# Mutating an antibody Fv against a DUF3006 protein

A lysine stands among glutamates on the β-strands of the target, a DUF3006 domain-containing protein from Bacillales. The binder, an antibody Fv, is modelled over this lysine and the largely acidic surface around it. All structures here, and the effect of every mutation on affinity, are computed predictions rather than measurements.

Target sequence: MIRTGKYTVESIENDQVKLLSKEDETIAELLPVESFSFEIKEGDIVSVESNGSESGFEITLLETETNEMKSKVGDLLEKLKNKK

Starting Fv: VH: EVQLQESGPSLVKPSQTLSLTCSVTGDSITNQSWSWIRKFPGNKLEYMGYIDYYGETGYHPSLKSRISITRDTSKNQYYLQLNSVTTEDTATYYCASQNRYVWGAGTTVTVSS VL: DIVLTQSPATLSVTPGDSVSLSCRASQSVIHFLHWYQQKSHESPRLLIKYAKTLQSGIPSRFSGSGSGTDFTLSINSVETEDFGMYFCQQDRSALWTFGGGTKLEIK

Predicted starting complex, target first:
């Protein structure tokens, strides 16, 4: 059973998606692309919610958090460029 | 196709800081996670740490007090800084793609007086 | 830390022999186990990903098997170009670990 929590999509290859836990970097999971009800992209932040053992989990894209992280990287780059 | 190339000094004196650059071509460094790995004399490999899609880092516990990995997205480069080196830090240093398992050619650094 | 133990440390063979290299993990890595070849003065080259997946451009005489804690790299009919170091690597954790390596050398 996959641990519930937030994950970063690390890689998508051969119809397999590798997820890295944001809460515990020692945890990686590998799920088939079919487990995702949305278009998954590398770097996305997702939430995994479990409601049972086997097919009892739901995966949602944390679009706001993904976009916030992308914006944070952009802001840091602009801040470095404007540094006095 | 992603390619990686290490650069930096081949000789560093004990107690100094080792600074290496990895230049990445074929993709933007914000599209993957990137790592530093070293190989000691005697063929032992040690994973040093990574910098992820968003610039967040993770380090091997034995190095955490003296390692820093950073990046410059405008130059498509990321960097290793290892402080307070000793002769035990003599190794070949590799940069690598964390999610594609592609390695650079490696650069040999000797720490000697 | 997930410790990877490779055996044997050195394997001396004649071209044409078939060999198996072992990698054992101190705790389950499921199938997050990869195999590399490294020849003198070269960077490591990925041979097998996720225990069993042969990488493009790698000869079919290489194969991988296992899951959990016990993994094997097999080379059917060793060729002279195969001599060198072989490493296993796990990434069940974002912080990788490597085995100590097996040196494949000519007898």

Residues are numbered sequentially along each chain, not by an antibody scheme. The target lysine, K18, starts out paired with light-chain D91 and flanked by light-chain F32. The light chain also follows the target from E25 to L30, while the heavy chain covers target E10, E42 and G43 and reaches helical M69 and K70. The starting Fv is the first lead.

## 1. Heavy-chain Y50W

Heavy-chain Y50W leaves predicted affinity essentially unchanged. The CDR-H2 tyrosine hydrogen-bonds to target E25, whereas tryptophan only rests against it, and light-chain L95 loses its own contact with that glutamate. The hydrogen bond appears dispensable, or else the larger ring compensates for it. The starting Fv remains the current lead.

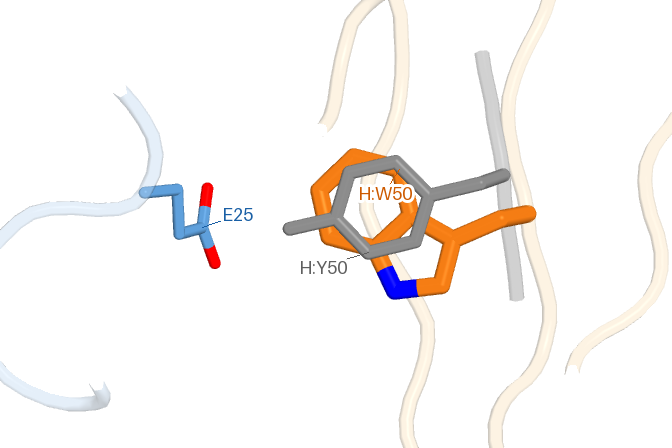
Heavy-chain Y50W beside target E25, with the old side chain in gray, the new one in orange and the target in blue. Each close-up shows one of several predicted models, with close polar atoms joined by dashes; the text counts only contacts that most of the models share.

## 2. Light-chain S93R

With light-chain S93R, predicted affinity increases. Serine in CDR-L3 touches target T26; arginine forms a salt bridge with target E25 and lies against I27.

Its neighbours adjust too. Light-chain R92 gains a salt bridge to target E29, light-chain A94 moves its contacts from target L20 and E25 to T26, and heavy-chain Y50 loses its bond to target E25. A positive charge probably suits this acidic stretch, though the rearrangement may contribute. This variant becomes the current lead.

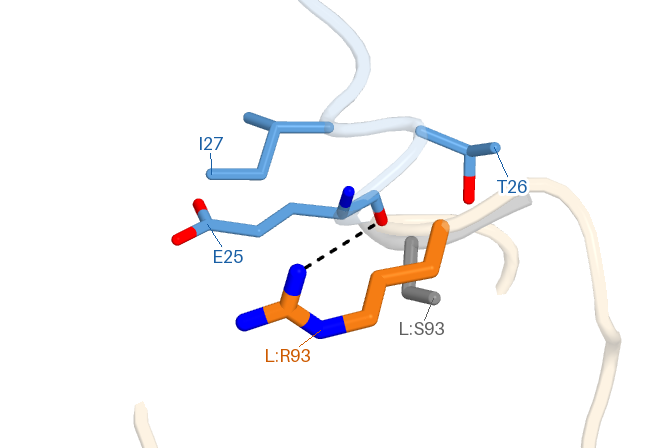
Light-chain S93R with target E25, T26 and I27.

## 3. Heavy-chain Y54I

Heavy-chain Y54I sharply decreases predicted affinity. In the current lead, this CDR-H2 tyrosine hydrogen-bonds to the backbone of target G43 and nestles against I45, M69 and K70. The variant cannot be placed reliably, so its contacts are unknown. Isoleucine is shorter and has no hydroxyl, and plausibly cannot span strand and helix in the same way.

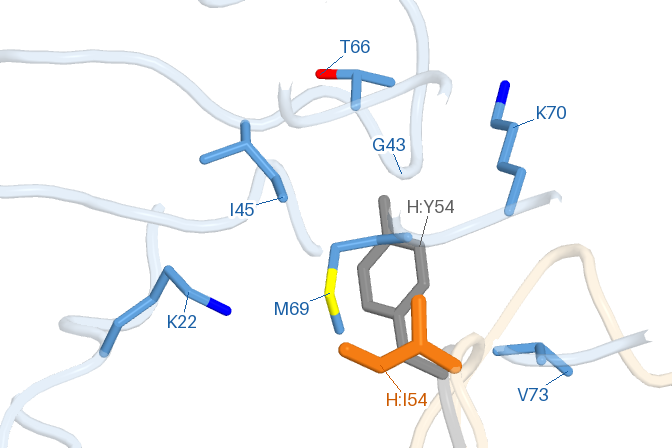
Heavy-chain Y54I overlaid on the lead's pose, near target G43, I45, M69 and K70.

## 4. Light-chain R92L

Light-chain R92L brings a large decrease in predicted affinity. The CDR-L3 arginine pairs backbone to backbone with target A28, bonds to that backbone through its side chain as well, and forms a salt bridge with target E29. Leucine's side chain can supply neither polar interaction, a possible cause, although no trustworthy pose emerges to confirm it.

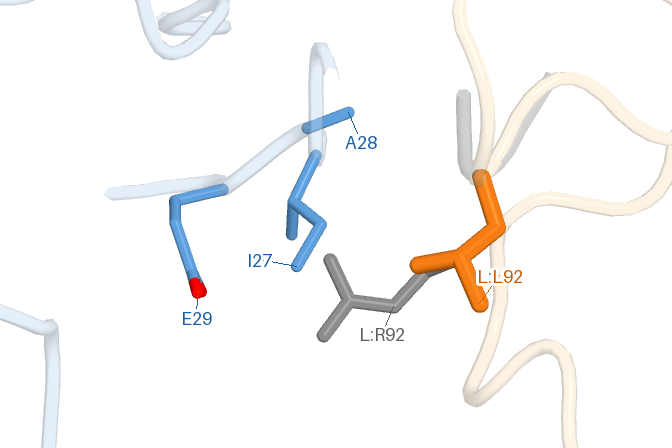
Light-chain R92L superimposed on the lead's pose, with target I27, A28 and E29.

## 5. Heavy-chain R100K

Under heavy-chain R100K, predicted affinity decreases. Both arginine and lysine form a salt bridge from CDR-H3 to target E42, so the contacts do not explain the difference. Arginine's broad guanidinium group may meet the carboxylate with better geometry. The current lead keeps arginine.

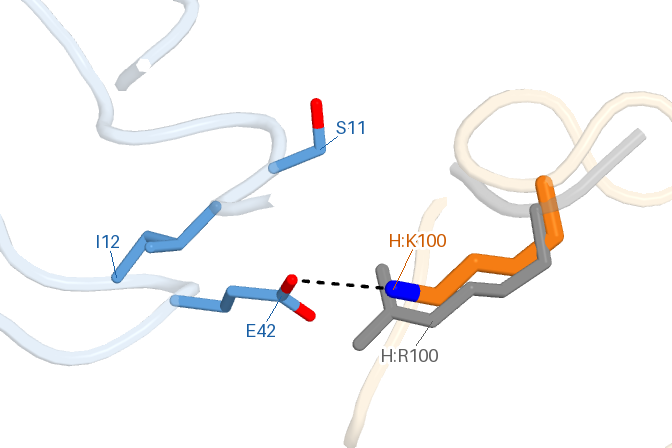
Heavy-chain R100K alongside target S11, I12 and E42.

## 6. Heavy-chain Y53N

For heavy-chain Y53N, predicted affinity falls steeply. The CDR-H2 tyrosine hydrogen-bonds to the backbone of target E10 and lies across E10, E42 and G43. Asparagine makes no lasting contact, presumably because it is too short. Neighbouring heavy-chain Y54 also lets go of target K70, and a new contact between heavy-chain T30 and target V73 does not make up the loss.

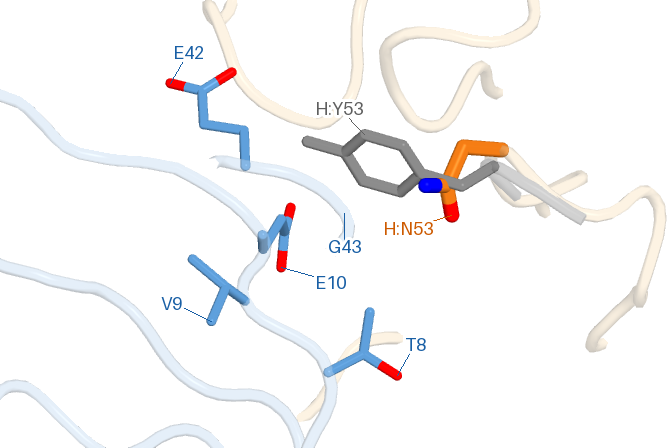
Heavy-chain Y53N with target T8, V9, E10, E42 and G43.

## 7. Light-chain R92Y

Light-chain R92Y greatly decreases predicted affinity. Tyrosine preserves the backbone pairing with target A28 and leans on I27, which light-chain R93 no longer touches. The side-chain bond to target A28 and the salt bridge to E29 are gone. Backbone pairing and an aromatic surface appear insufficient to replace arginine's polar tip.

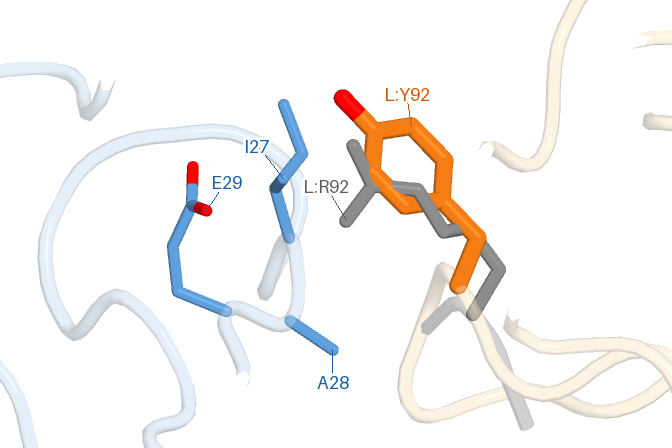
Light-chain R92Y next to target I27, A28 and E29.

## 8. Light-chain F32H

With light-chain F32H, the decrease in predicted affinity is large. Phenylalanine in CDR-L1 sits on a patch formed by target K18, A28, E29 and L30. Histidine is smaller and more polar, and may cover the patch's nonpolar atoms poorly. The variant's placement is too uncertain to interpret further.

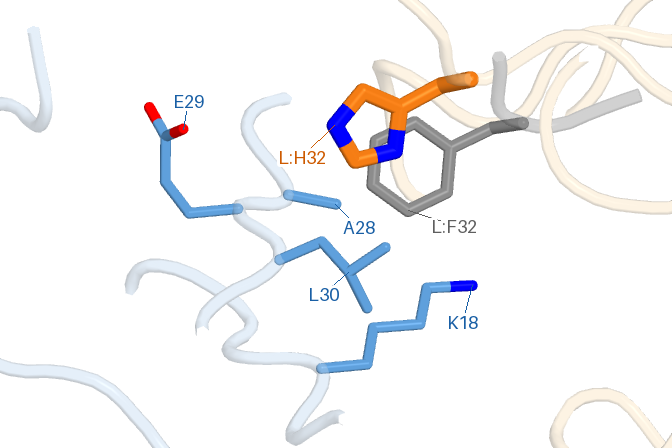
Light-chain F32H with target K18, A28, E29 and L30.

## 9. Heavy-chain N99Y

Heavy-chain N99Y lowers predicted affinity substantially. The CDR-H3 asparagine fits against target E10 and hydrogen-bonds to its backbone. No dependable complex is obtained with tyrosine. A bulky ring might not fit where the small amide approaches the strand so closely.

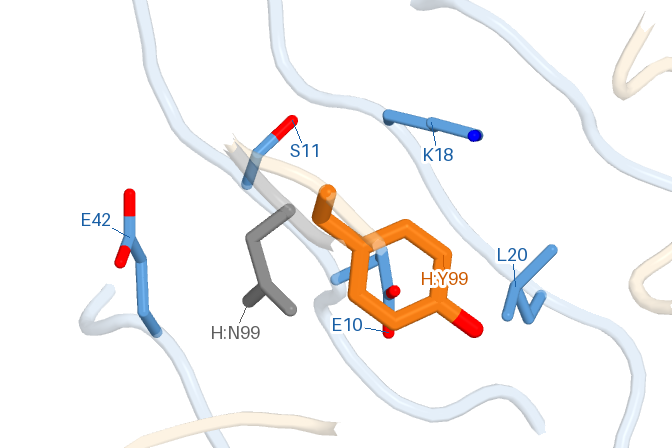
Heavy-chain N99Y laid onto the lead's pose, among target E10, S11, K18, L20 and E42.

## 10. Light-chain D91Y

After light-chain D91Y, predicted affinity decreases steeply. Aspartate in CDR-L3 is the salt-bridge partner of target K18. Tyrosine removes the charge and adds bulk, and either could be responsible; the binding arrangement is too poorly defined to separate them. The current lead still carries only light-chain S93R.

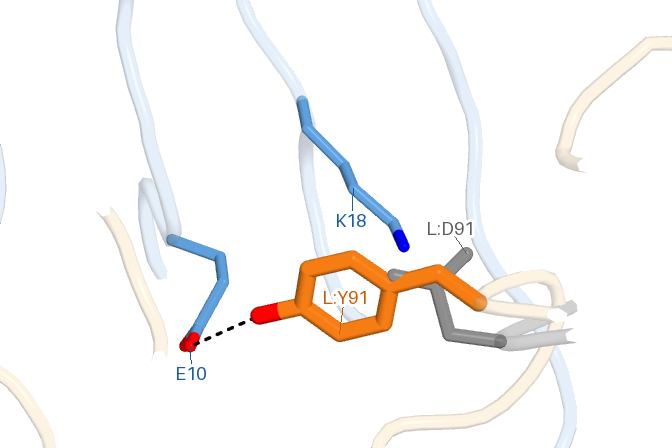
Light-chain D91Y near target E10 and K18.

## 11. Light-chain R92A

Light-chain R92A gives a large drop in predicted affinity. In place of arginine's bonds to target A28 and E29, alanine only grazes A28 and L30, and the Fv shifts. Light-chain F32 slips off target A28 and E29, and light-chain R93 loses its salt bridge to target E25.

Heavy-chain E56, K64 and Q98 find polar partners in target K22, E25 and E10, respectively, without rescuing the variant. Together with the leucine and tyrosine results, this suggests that the arginine side chain helps position the light chain.

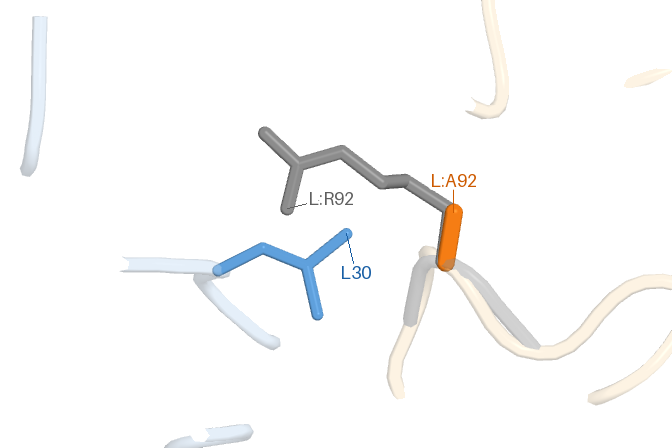
Light-chain R92A near target L30, with the earlier binder laid onto the new pose.

## 12. Light-chain F32Y

With light-chain F32Y, predicted affinity falls far below that of the current lead. The mutation adds just a hydroxyl to the ring that meets target K18, A28, E29 and L30, yet the Fv no longer has a well-defined position. The patch may lack either room or a hydrogen-bond partner for that group.

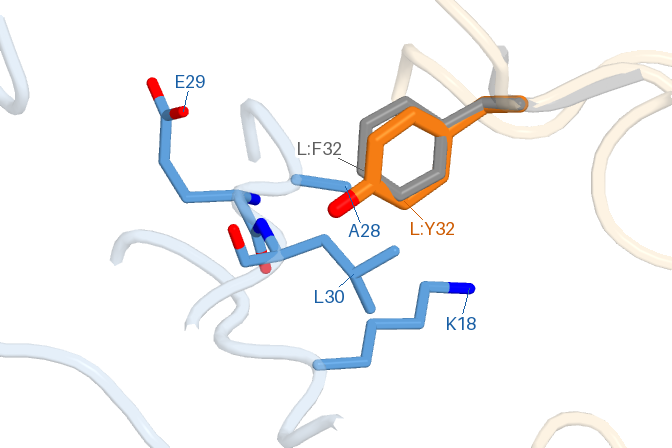
Light-chain F32Y overlaid on the lead's pose, with target K18, A28, E29 and L30.

## 13. Light-chain R93E

Light-chain R93E decreases predicted affinity. Arginine's salt bridge to target E25 and its contact with I27 give way to a glancing touch on T26. Light-chain A94 also loses its backbone hydrogen bond to target T26. Arginine outperforms both serine and glutamate here, consistent with a preference for positive charge beside the target's acidic loop.

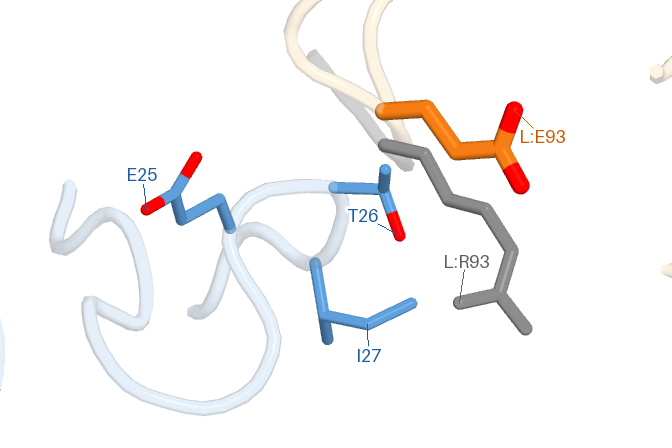
Light-chain R93E beside target E25, T26 and I27.

## 14. Light-chain Y50D

For light-chain Y50D, predicted affinity goes down. This CDR-L2 tyrosine rests on target L30, while aspartate has no persistent contact. A short, charged side chain is likely a poor partner for leucine, so the current lead keeps its tyrosine.

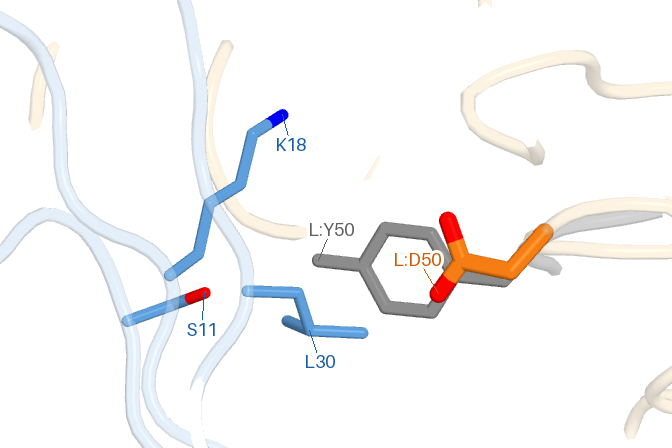
Light-chain Y50D with target S11, K18 and L30.

## 15. Heavy-chain S33F

Heavy-chain S33F increases predicted affinity. Serine in CDR-H1 scarcely reaches target E10, but phenylalanine presses against both E10 and L20, probably filling unused space with nonpolar surface. Across the interface, light-chain R92 gains contact with target I27, and light-chain R93 touches target T26 and hydrogen-bonds to the backbone of D24. The mutation joins light-chain S93R in the current lead.

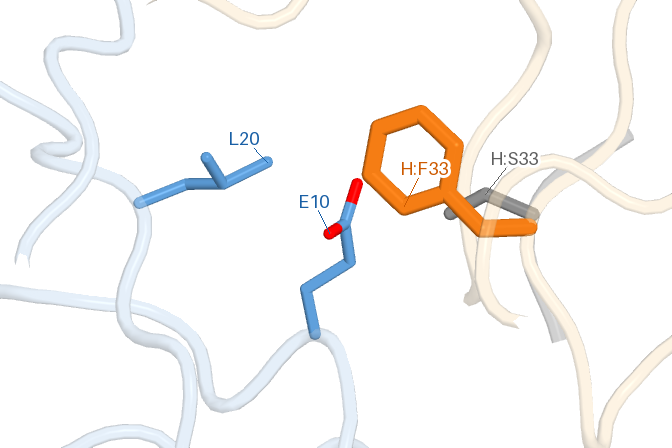
Heavy-chain S33F with target E10 and L20.

## 16. Light-chain I30K

With light-chain I30K, predicted affinity rises. Isoleucine in CDR-L1 has no stable contact with the target, whereas lysine forms a salt bridge to target E29. The likely benefit is a complementary charge at a previously idle position. This mutation is carried forward in the current lead.

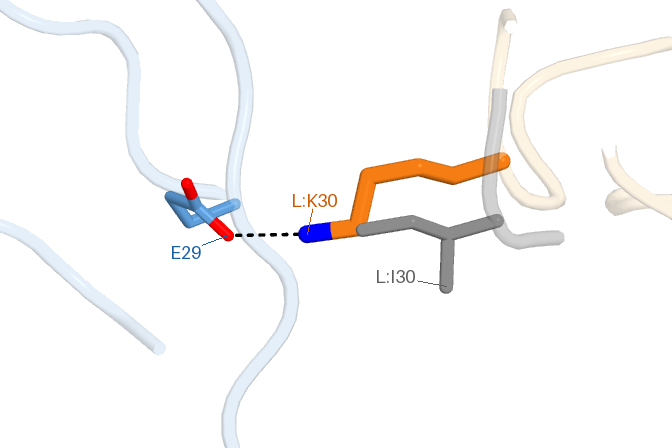
Light-chain I30K beside target E29.

## 17. Light-chain F32M

Light-chain F32M causes a large decrease in predicted affinity. Of phenylalanine's contacts with target K18, A28, E29 and L30, methionine retains only L30. Light-chain R92 loses target I27, and light-chain R93 its bond to target D24.

Heavy-chain N99 regains a bond to the backbone of target E10, and light-chain D91 no longer sits close to that glutamate's like charge, but these changes are not enough. A flexible side chain seems unable to reproduce the ring's broad coverage.

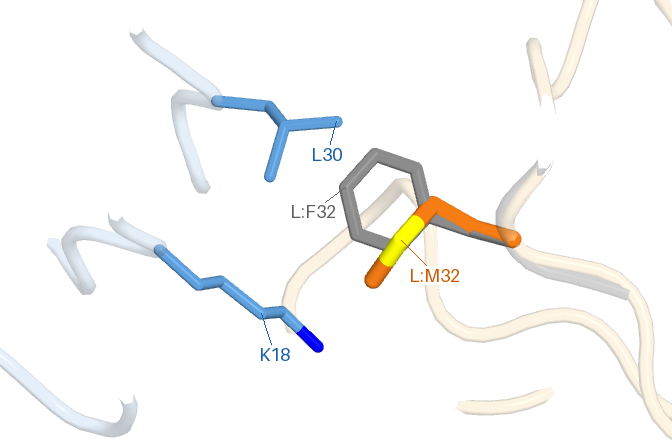
Light-chain F32M near target K18 and L30, with the earlier binder laid onto the new pose.

## 18. Light-chain F32L

Under light-chain F32L, predicted affinity decreases sharply. Leucine reaches target A28 and L30 but misses K18 and E29. Light-chain A94 gains a backbone pairing with target T26, while heavy-chain Y54 loses target I45 and light-chain R92 and R93 again lose target I27 and D24. Alongside histidine, tyrosine and methionine, this points to a need for both phenylalanine's shape and its nonpolar character.

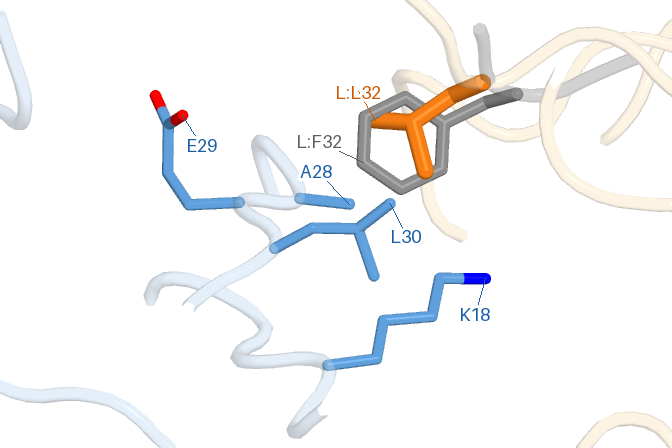
Light-chain F32L with target K18, A28, E29 and L30.

## The resulting design and the target's preferences

The best design is light-chain S93R + heavy-chain S33F + light-chain I30K. Its predicted affinity is far higher than that of the starting Fv, and its interface is modelled with moderate confidence.

Final Fv: VH: EVQLQESGPSLVKPSQTLSLTCSVTGDSITNQFWSWIRKFPGNKLEYMGYIDYYGETGYHPSLKSRISITRDTSKNQYYLQLNSVTTEDTATYYCASQNRYVWGAGTTVTVSS VL: DIVLTQSPATLSVTPGDSVSLSCRASQSVKHFLHWYQQKSHESPRLLIKYAKTLQSGIPSRFSGSGSGTDFTLSINSVETEDFGMYFCQQDRRALWTFGGGTKLEIK

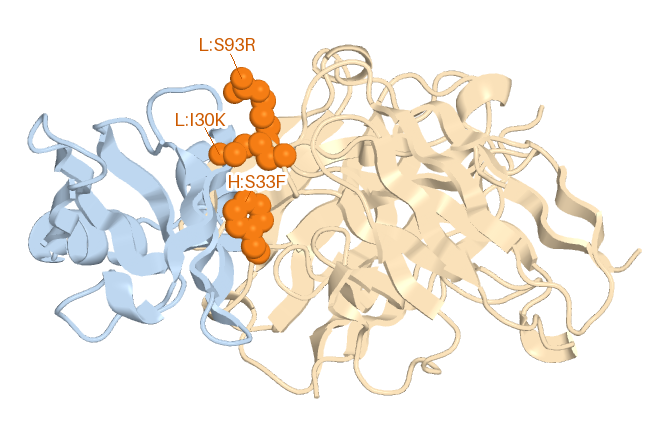
The whole final complex, with the target in pale blue, the binder in pale orange and the side chains that differ from the start as orange spheres.

The predictions favor closely fitted aromatic rings. These are phenylalanine at light-chain 32 over target K18 and A28 to L30, phenylalanine at heavy-chain 33 against target E10 and L20, and tyrosine at light-chain 50 on target L30. Tyrosines at heavy-chain 53 and 54 combine packing with hydrogen bonds to the target backbone.

Around the rings, they favor matched charges: light-chain K30 for target E29, light-chain R93 for target E25, heavy-chain R100 for target E42 and light-chain D91 for target K18. Arginine is also preferred at light-chain 92, where the final model keeps the bonds to target A28 but no longer shows the E29 salt bridge. At heavy-chain 99, compact asparagine fares much better than tyrosine and ends up hydrogen-bonded to target E42.

The computed results argue against acidic residues at light-chain 50 and 93, tyrosine in place of light-chain D91 or heavy-chain N99, and smaller substitutes for heavy-chain Y53 and Y54. Heavy-chain 50 tolerates tryptophan, but even conservative changes to light-chain F32 or heavy-chain R100 cost predicted affinity. The gains come from lightly engaged or idle positions, given a side chain that reaches a nearby glutamate or nonpolar patch.